Mutations in a minibinder against a Prevotellaceae HD domain-containing protein

The target is an HD domain-containing protein from Prevotellaceae.

Target sequence: MNRTQRLSQRVIEYYADNAPVASQIMHTQSVAHFARLIAETEGLDNKTCEMMEEAAWLHDIGCPPARQKYGDSKPPHQECEGKRMVHEWLDNDPDFTAKETSWLADAVGGHHRVTEAHRLHFEPLFEADLIVNLFEGYYKPDMAQHFVNSGAVSTSTGLALFEKLFGAK

Starting binder sequence: SLEELEAEAEAEAREELREYGVEDPENVPAESIVFDSGNYYSVLLILDSPDERYLIVIIIEKR

Modelled complex:
């Protein structure tokens, strides 16, 4: 079908083979939904919203090889592995230009770093990942106010969502 | 103790900065907030280098 749908199917199948399947798949699709929602509400063009969703689908693919290689999937390890994997998956895919692949790889390779989110303009992905980690309880609810106060949440939509969902102003 | 808990979490967070290639991670200004999560502690560390603000969550088992 469209390339985002094909990419999401590839990611789902990858996790089926390499990870705790249900929780990783549910996390990833939730981040992809919120990332696209924030991007669209911010008024970003359709191509940017599409790529935001794609980056979200890809963002954690480095976790399985990081665990295999390092015994953990700490952010530096999984970001590095994920960036390499995006290039392995997409460099020869005719549906993705070299520029698109590079941006997706760089977003995956920096997706825990707020300065990279600003530099590469993937704030909707960064904020979506925070929201989903708060919902899943990996981040405690009271952390939400600290994320707002520190500037980790910066889009108008992200700030409105944090206030409505978590009481963080 | 709370002080020992924060020091343990801070040491782990500074190691993560080292893995990112941060120069002199031991001297990056940091603050920590401890959350009691039942069977474990969650510690949010905010570390401010000149180039980046790192937000790192460390999980520490209760003893």
């Amino acid at each position: 079908m469209n390339r985002t749908q094909r990419l999401s199917q590839r990611v789902i199948e990858y996790y089926a083979d390499n990870a705790p399947v249900a929780s990783q798949i549910m996390h990833t699709q939730s981040v992809a939904h919120f990332a696209r929602l924030i991007a669209e509400t911010e008024g970003l063009d359709n191509k940017t919203c599409e790529m935001m969703e794609e980056a979200a689908w890809l963002h954690d693919i480095g976790c399985p090889p990081a665990r295999q290689k390092y015994g953990d999937s700490k952010p530096p390890h999984q970001e590095c592995e994920g960036k390499r994997m995006v290039h392995e998956w997409l460099d020869n895919d005719p549906d993705f230009t070299a520029k698109e692949t590079s941006w997706l790889a760089d977003a995956v390779g920096g997706h825990h770093r707020v300065t990279e989110a600003h530099r590469l303009h993937f704030e909707p992905l960064f904020e979506a990942d925070l929201i989903v980690n708060l919902f899943e309880g990996y981040y405690k609810p009271d952390m939400a106010q600290h994320f707002v106060n520190s500037g980790a949440v910066s889009t108008s939509t992200g700030l409105a969502l944090f206030e409505k969902l978590f009481g963080a102003k | 103790s709370l002080e020992e808990l924060e020091a343990e979490a801070e040491a782990e967070a500074r190691e993560e900065l080292r893995e990112y290639g941060v120069e002199d991670p031991e001297n990056v200004p940091a603050e920590s907030i401890v959350f009691d999560s039942g069977n474990y502690y969650s510690v949010l560390l905010i570390l401010d280098s000149p180039d980046e603000r790192y937000l790192i969550v460390i999980i520490i088992e209760k003893r």

All structures and binding changes described here are computed from predicted interfaces, not measured.

Step 1. The starting binder receives Y20W and N39G. Tyr20, in the helix, rests against target Pro75, Pro76, Glu79 and Arg113 and hydrogen-bonds to Glu79; loop residue Asn39 makes no stable contact. With both mutations, predicted engagement is enhanced, and this design becomes the parent. Trp20 keeps the same partners, and its larger ring may cover the prolines better, although Gly39 could also contribute. Binder Glu12 gains a salt bridge to target Lys74, while the Leu44 contact with target Phe147, the Tyr54 packing on target Arg113 and the Glu52 hydrogen bond to target Thr115 lapse.

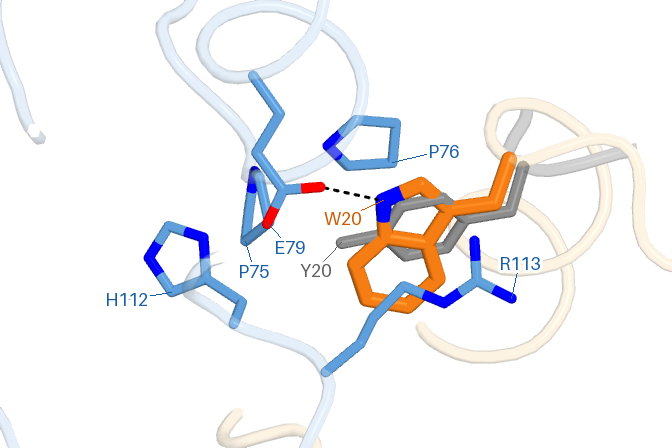
Y20W beside target Pro75, Pro76, Glu79 and Arg113, with the old side chain gray, the new one orange and target residues blue. Here and below, any dashes link polar atoms that lie close in one sampled model; the text follows the consensus of the predictions, so the two can differ.

Step 2. W20I accompanies Y54E and V57M in the third strand. Trp20 occupies the target's Pro75/Pro76 patch, Tyr54 grazes target Arg113, and Val57 meets target Tyr139 and Met143. So modified, the binder is predicted to bind far less readily, and the parent stays. No reliable pose emerges. Isoleucine has neither a ring nor a side-chain donor for target Glu79, which may account for part of the loss.

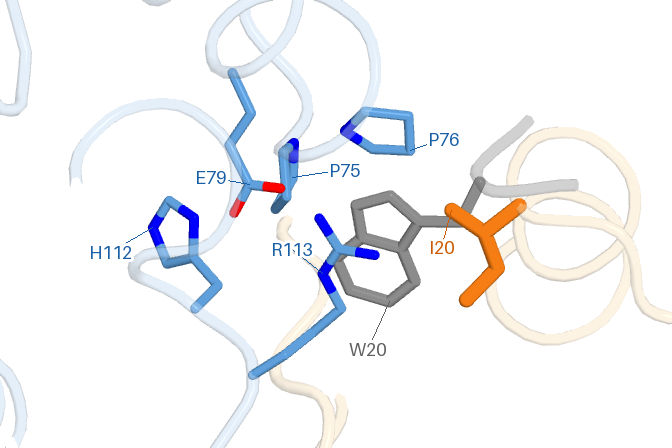
W20I with target Pro75, Pro76, Glu79 and Arg113.

Step 3. E12F and E19V alter the helix, where Glu12 pairs with target Lys74 and Glu19 lies against target Pro76 and His77. The computed verdict is greatly reduced binding, and neither mutation is kept. The model cannot place the binder with confidence. Replacing both carboxylates with nonpolar groups plausibly suits the neighboring lysine and histidine poorly.

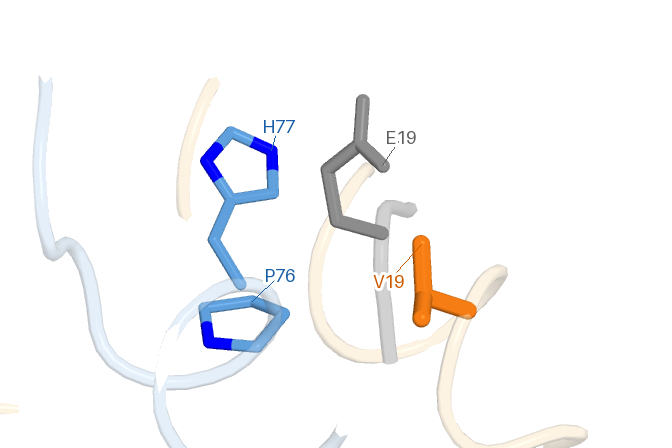
E19V with target Pro76 and His77.

Step 4. E16R, W20Y and E52K are combined. Glu16 and Trp20 both touch target Pro75 and Pro76, while Glu52, in the third strand, forms a salt bridge with target Arg113 and contacts Thr115. If the binder takes on these mutations, its predicted engagement is severely impaired, so the parent stands. The bound position is uncertain. The charge reversals could introduce repulsion near target Lys74 and Arg113.

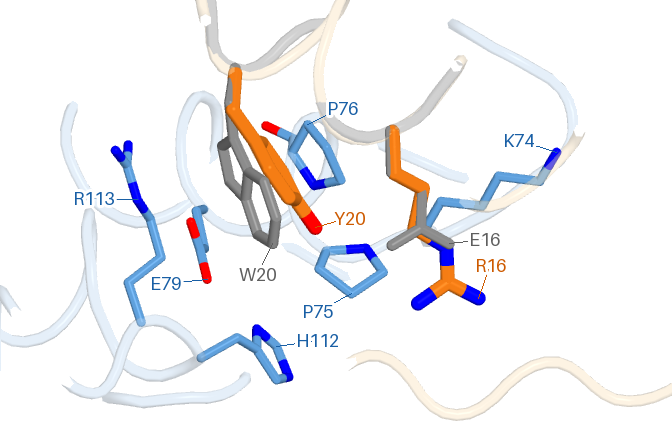
W20Y and E16R laid onto the parent's pose, near target Lys74, Pro75, Pro76 and Arg113.

Step 5. I33H and L44K replace residues in the first and second strands that both lean on target His146. This variant is expected to bind much less readily and is dropped. It has no dependable pose. The target helix here presents Met143, His146 and Phe147, a surface that probably favors aliphatic partners over polar or charged ones.

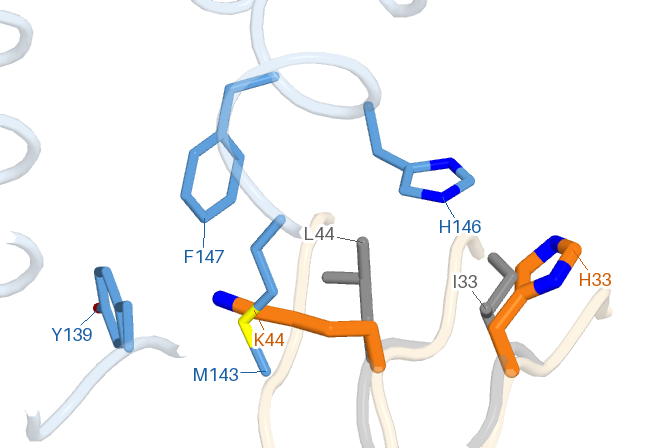
L44K and I33H laid onto the parent's pose, near target Met143, His146 and Phe147.

Step 6. The mutations are W20Y, E52D and I60V. Trp20 covers the target's proline patch, Glu52 engages target Arg113 and Thr115, and Ile60 has no persistent target contact. The model's verdict is reduced binding, leaving the parent in place. Tyr20 retains tryptophan's partners, Asp52 keeps the salt bridge and adds a hydrogen bond to target Thr115, and binder Leu44 regains target Phe147. These contacts do not explain the decline, though the smaller ring at position 20 is one candidate.

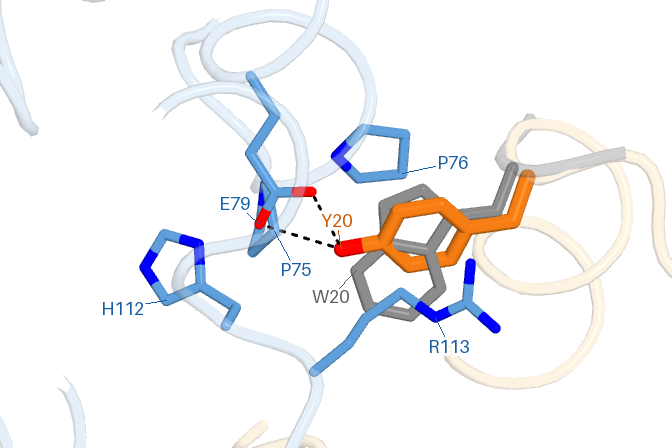
W20Y with target Pro75, Pro76, Glu79 and Arg113.

Step 7. E16D, L44F and L55N are introduced together. Glu16 contacts target Pro75 and Pro76, Leu44 meets target His146, and Leu55, in the third strand, sits against target Val114 and Ala152. With these substitutions, engagement will likely be strongly impaired, and none is retained. No convincing complex is predicted. Asparagine brings an amide to a nonpolar patch, phenylalanine may crowd the target helix, and aspartate shortens the reach toward the prolines.

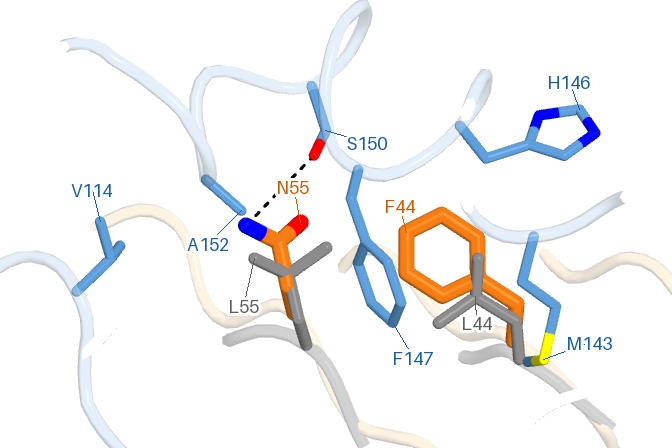
L44F and L55N with target Val114, His146, Phe147 and Ala152.

Step 8. F35H, Y40Q and R53T change each of the strands. Phe35 lies across target Lys140, Asp142 and Met143; Tyr40 hydrogen-bonds to target Lys140; and Arg53 touches target Ser150 and hydrogen-bonds to its backbone. The binder now binds far less readily in the model, and the parent is kept. His35 holds only Lys140, Gln40 has no lasting contact, and Thr53 merely brushes target Val114 and Ser150. Binder Ser37 also leaves Lys140. These losses seem to outweigh gains elsewhere, where binder Glu19 hydrogen-bonds to target His77, Leu44 reaches target Met143 and Ile46 reaches target His146.

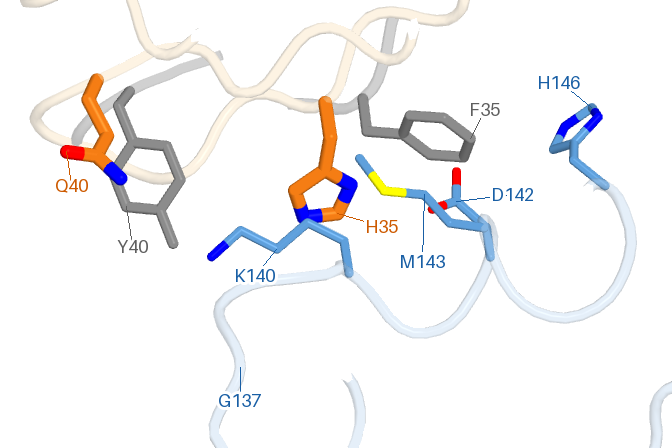
F35H and Y40Q with target Lys140, Asp142 and Met143.

Step 9. D51Y and E52L affect the entrance to the third strand. Loop residue Asp51 skims target Thr115, and Glu52 contacts that threonine while pairing with target Arg113. The predicted verdict is sharply reduced binding, and both are discarded. The pose is unresolved. Hydrophobic replacements probably match this polar, positively charged spot poorly.

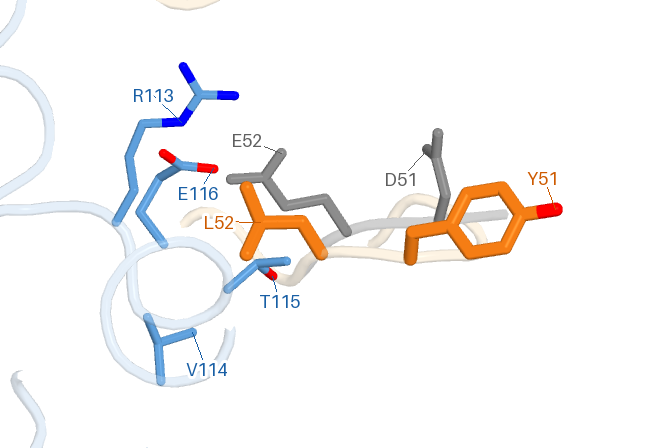
E52L and D51Y laid onto the parent's pose, near target Arg113 and Thr115.

Step 10. I33L, S42F and V57P are applied to the sheet. Ile33 touches target His146, Ser42 lies at the margin of target Lys140 and Met143, and Val57 packs against target Tyr139 and Met143. If the binder adopts them, predicted engagement is badly impaired, so the parent continues. No trustworthy placement is found. Proline removes a backbone hydrogen-bond donor and may distort the strand, while phenylalanine may not fit the space serine occupies.

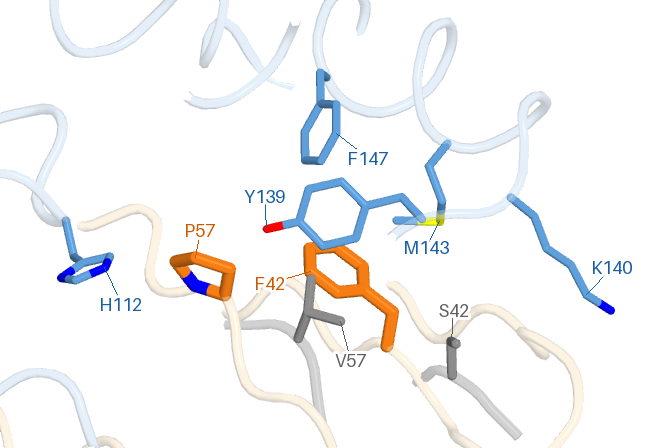
S42F and V57P with target Tyr139, Lys140 and Met143.

Step 11. L5V, E52D and I59F are combined. Helix residue Leu5 has no steady target partner, Glu52 engages target Arg113 and Thr115, and Ile59, in the third strand, meets target Tyr138. Carrying these mutations, the binder is predicted to bind more readily and becomes the parent. Asp52 trades the salt bridge for a hydrogen bond to Thr115, and Phe59 stays against Tyr138. Binder Leu44 recovers target Phe147, while Ser37 loses target Lys140. Aromatic packing at position 59 is an attractive explanation, since E52D also appears in the predicted decline of step 6, but no mutation is isolated.

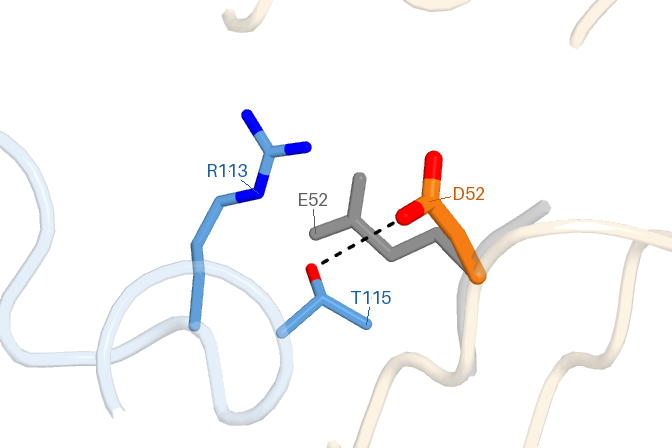
E52D with target Arg113 and Thr115.

Step 12. E6K, in the helix, is paired with S49T, in the second strand. Neither original residue contacts the target consistently. The computed verdict is essentially unchanged binding, and the parent remains. Lys6 and Thr49 also stay clear of the target, which probably explains why even a charge reversal is tolerated.

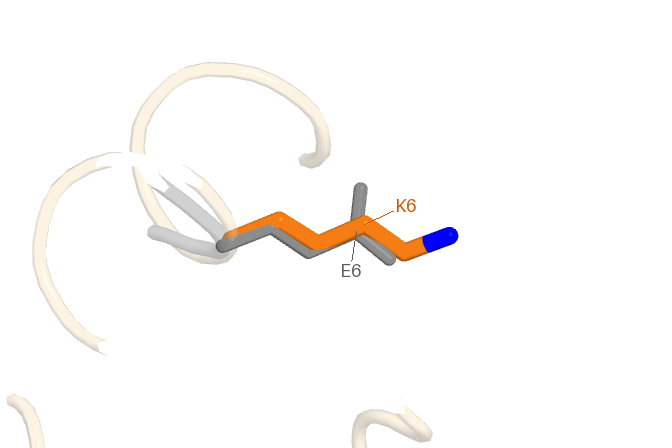
E6K, with no target residue close enough to be drawn.

Step 13. The mutations are E19P, Y54L and L55V. Glu19 touches target Pro76 and hydrogen-bonds to His77, Tyr54 is in light contact with target Arg113, and Leu55 nestles among target Val114, Phe147 and Ala152. With this set, engagement will likely be heavily impaired, and it is not carried forward. The model settles on no clear pose. Proline may disturb the helix next to binder Trp20, and valine may be too short to fill leucine's site.

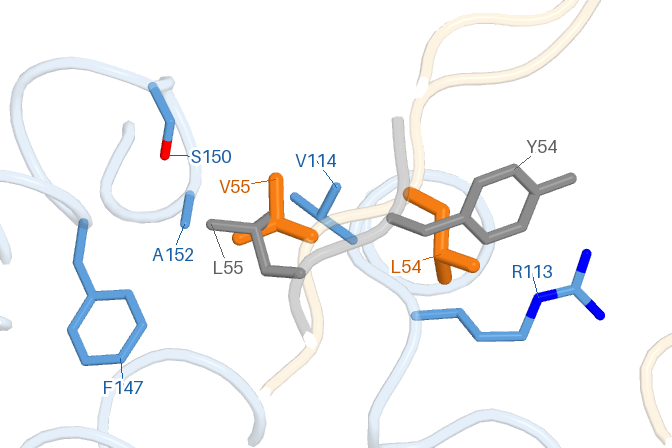
L55V and Y54L with target Arg113, Val114, Phe147 and Ala152.

Step 14. D52T and R53V change neighbors in the third strand. Asp52 hydrogen-bonds to target Thr115, while Arg53 lies along target Val114 and Ser150 and bonds to the Ser150 backbone. The resulting binder is expected to bind less readily, so the parent holds. Thr52 preserves its hydrogen bond, but Val53 makes only glancing contacts, and binder Leu55 loses Val114. Binder Trp20 gains target His112 and Leu44 gains target Met143. The loss may reflect the missing reach of arginine, the missing charge of aspartate, or both.

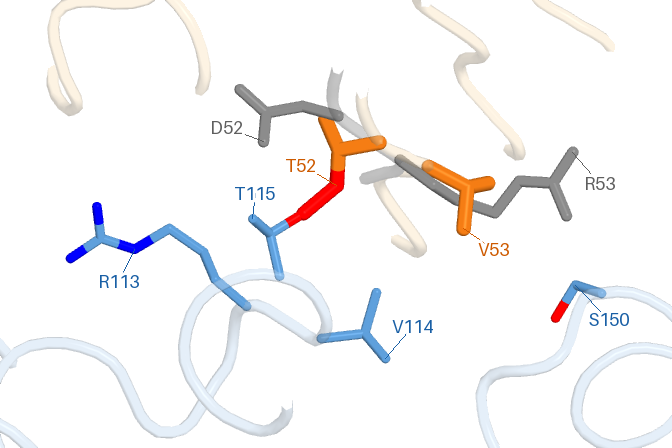
R53V and D52T with target Val114, Thr115 and Ser150.

Step 15. D52L and F59E alter opposite ends of the third strand, where Asp52 bonds to target Thr115 and Phe59 rests on target Tyr138. The modelled verdict is much reduced binding, and the pair is set aside. Leu52 scarcely reaches Thr115, and Glu59 has no stable partner. Each site probably receives unsuitable chemistry: a hydrocarbon beside a hydroxyl, and a carboxylate beside an aromatic ring.

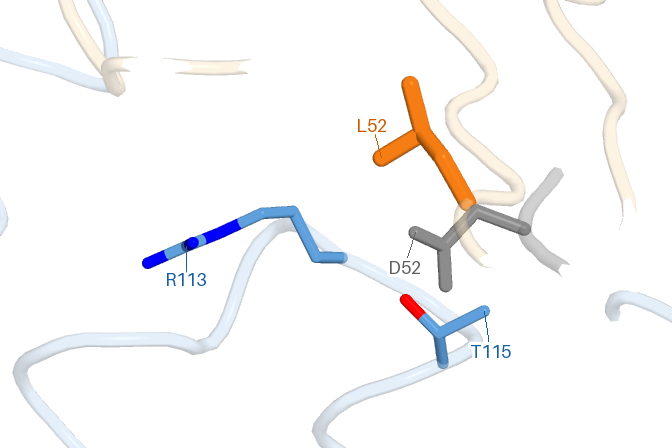
D52L with target Arg113 and Thr115.

Step 16. D36W, L44A and D52S are made together. Asp36, in the first strand, grazes target Lys140; Leu44 contacts target His146 and Phe147; and Asp52 bonds to target Thr115. If the binder takes these on, its predicted engagement is greatly impaired, and the parent is unchanged. No pose is well supported. Alanine could leave a gap against the target's rings, and the other mutations remove negative charge near target Lys140 and Arg113.

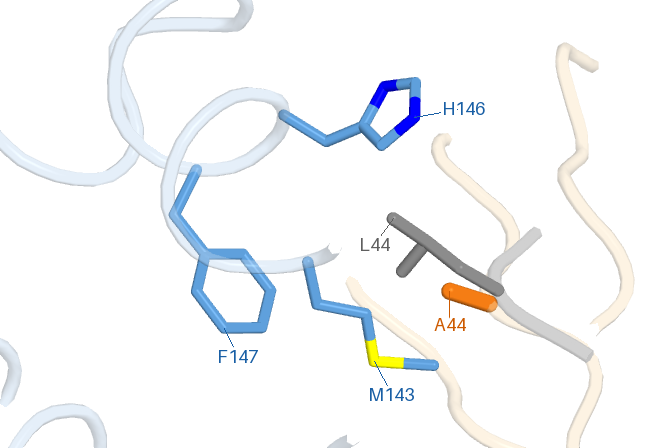
L44A with target Met143, His146 and Phe147.

Step 17. E31V, Y40E and S49T are introduced. Glu31, in the first strand, and Ser49 have no regular target contact, and Tyr40 now only brushes target Gly137. Thus altered, the binder is predicted to bind more readily and becomes the parent. None of the new side chains touches the target steadily, but binder Ser37 and Ser42 settle against target Lys140, and Tyr54 against target Arg113. The benefit may be indirect: valine favors strands, and Glu40 adds negative charge in the vicinity of Lys140.

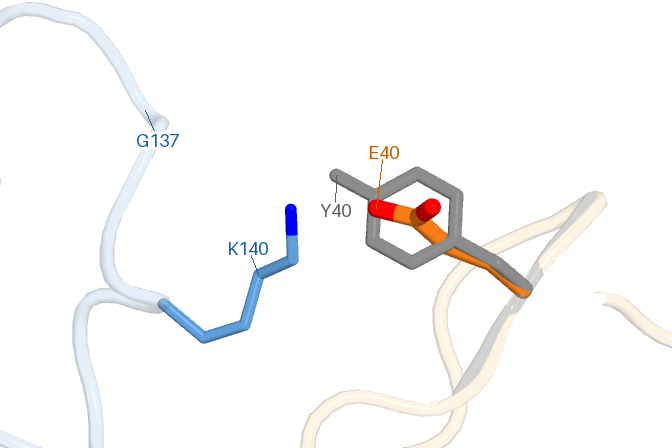
Y40E with target Gly137 and Lys140.

Step 18. The mutations are I33V, F35L and F59Y. Ile33 meets target His146, Phe35 spans target Lys140, Asp142 and Met143, and Phe59 contacts target Tyr138. The predicted verdict is drastically reduced binding, and the parent is retained. The complex cannot be modelled confidently, so the cause is unclear. Smaller residues at 33 and 35 may loosen packing on the target helix, or the added hydroxyl at 59 may be hard to accommodate.

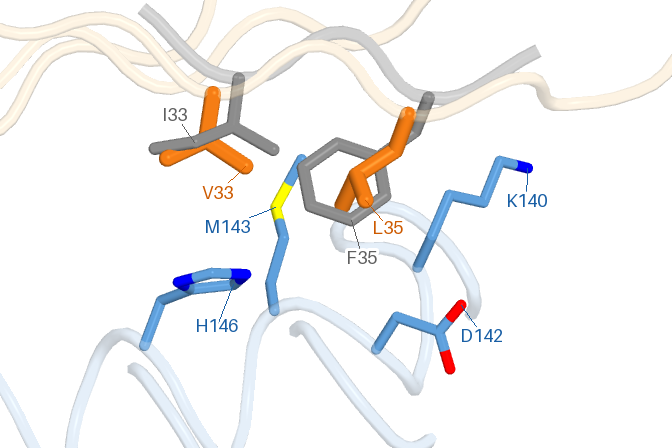
F35L and I33V with target Lys140, Asp142, Met143 and His146.

Step 19. W20Y, F35H and S42T are combined. Trp20 covers the target's proline patch, Phe35 spans target Lys140, Asp142 and Met143, and Ser42 touches target Lys140. With these mutations, engagement will likely be impaired, and the parent stays. Tyr20 keeps the same partners, His35 hydrogen-bonds to Asp142 but loses Met143, and Thr42 picks up Met143. Binder Asp52 gains a salt bridge to target Arg113, while Leu55 loses target Phe147. The added polar contacts apparently do not make up for diminished nonpolar packing.

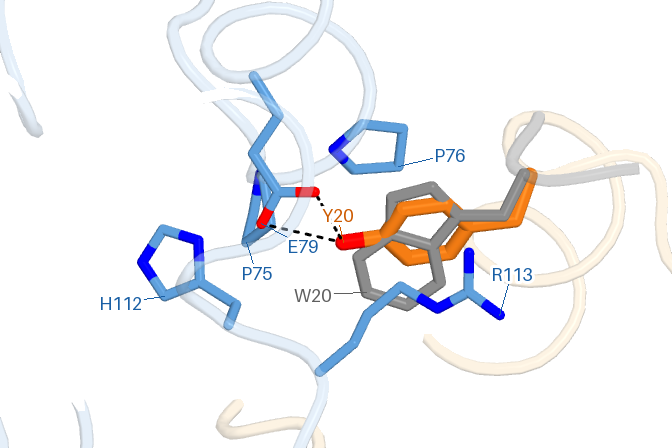
W20Y with target Pro75, Pro76, Glu79 and Arg113.

The best design is that of step 17, carrying L5V, Y20W, E31V, N39G, Y40E, S49T, E52D and I59F. It has a confidently modelled interface and is predicted to bind far better than the starting binder.

Final binder sequence: SLEEVEAEAEAEAREELREWGVEDPENVPAVSIVFDSGGEYSVLLILDTPDDRYLIVIFIEKR

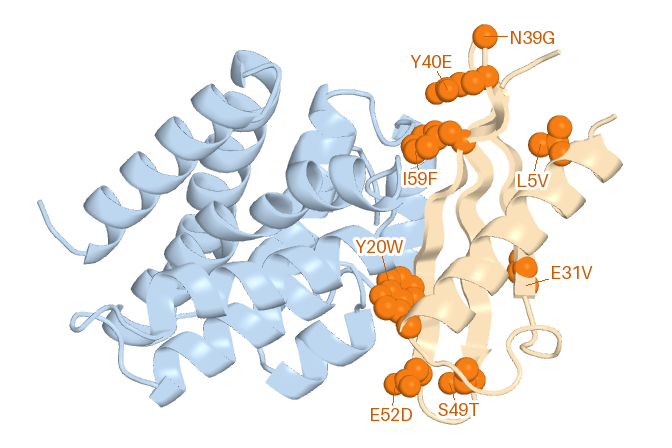
The whole final complex, with the target pale blue, the binder pale orange and side chains that differ from the start as orange spheres.

Because every step changes several residues, preferences at single positions are inferences. On the binder's helix, the predictions favor a large aromatic hydrogen-bond donor at position 20, preferably tryptophan, to cover target Pro75 and Pro76 and bond to Glu79. They also favor glutamates at 12, 16 and 19, along target Lys74 to His77.

On the sheet, the predictions favor nonpolar packing: Ile33 and Leu44 against target His146, Phe35 across target Lys140 to Met143, Leu55 among target Val114, Phe147 and Ala152, Val57 against target Tyr139 and Met143, and Phe59 against target Tyr138. Around these, they favor small serines at 37 and 42 beside target Lys140, an acidic residue at 52 near target Thr115, Arg53 reaching the target's Ser150 backbone, and Tyr54 against target Arg113.

The predictions disfavor shrinking the nonpolar residues or making them polar, placing hydrophobic or positive side chains at 52, and putting proline within the helix or strands. An extra hydrogen bond or salt bridge does not by itself ensure better predicted binding.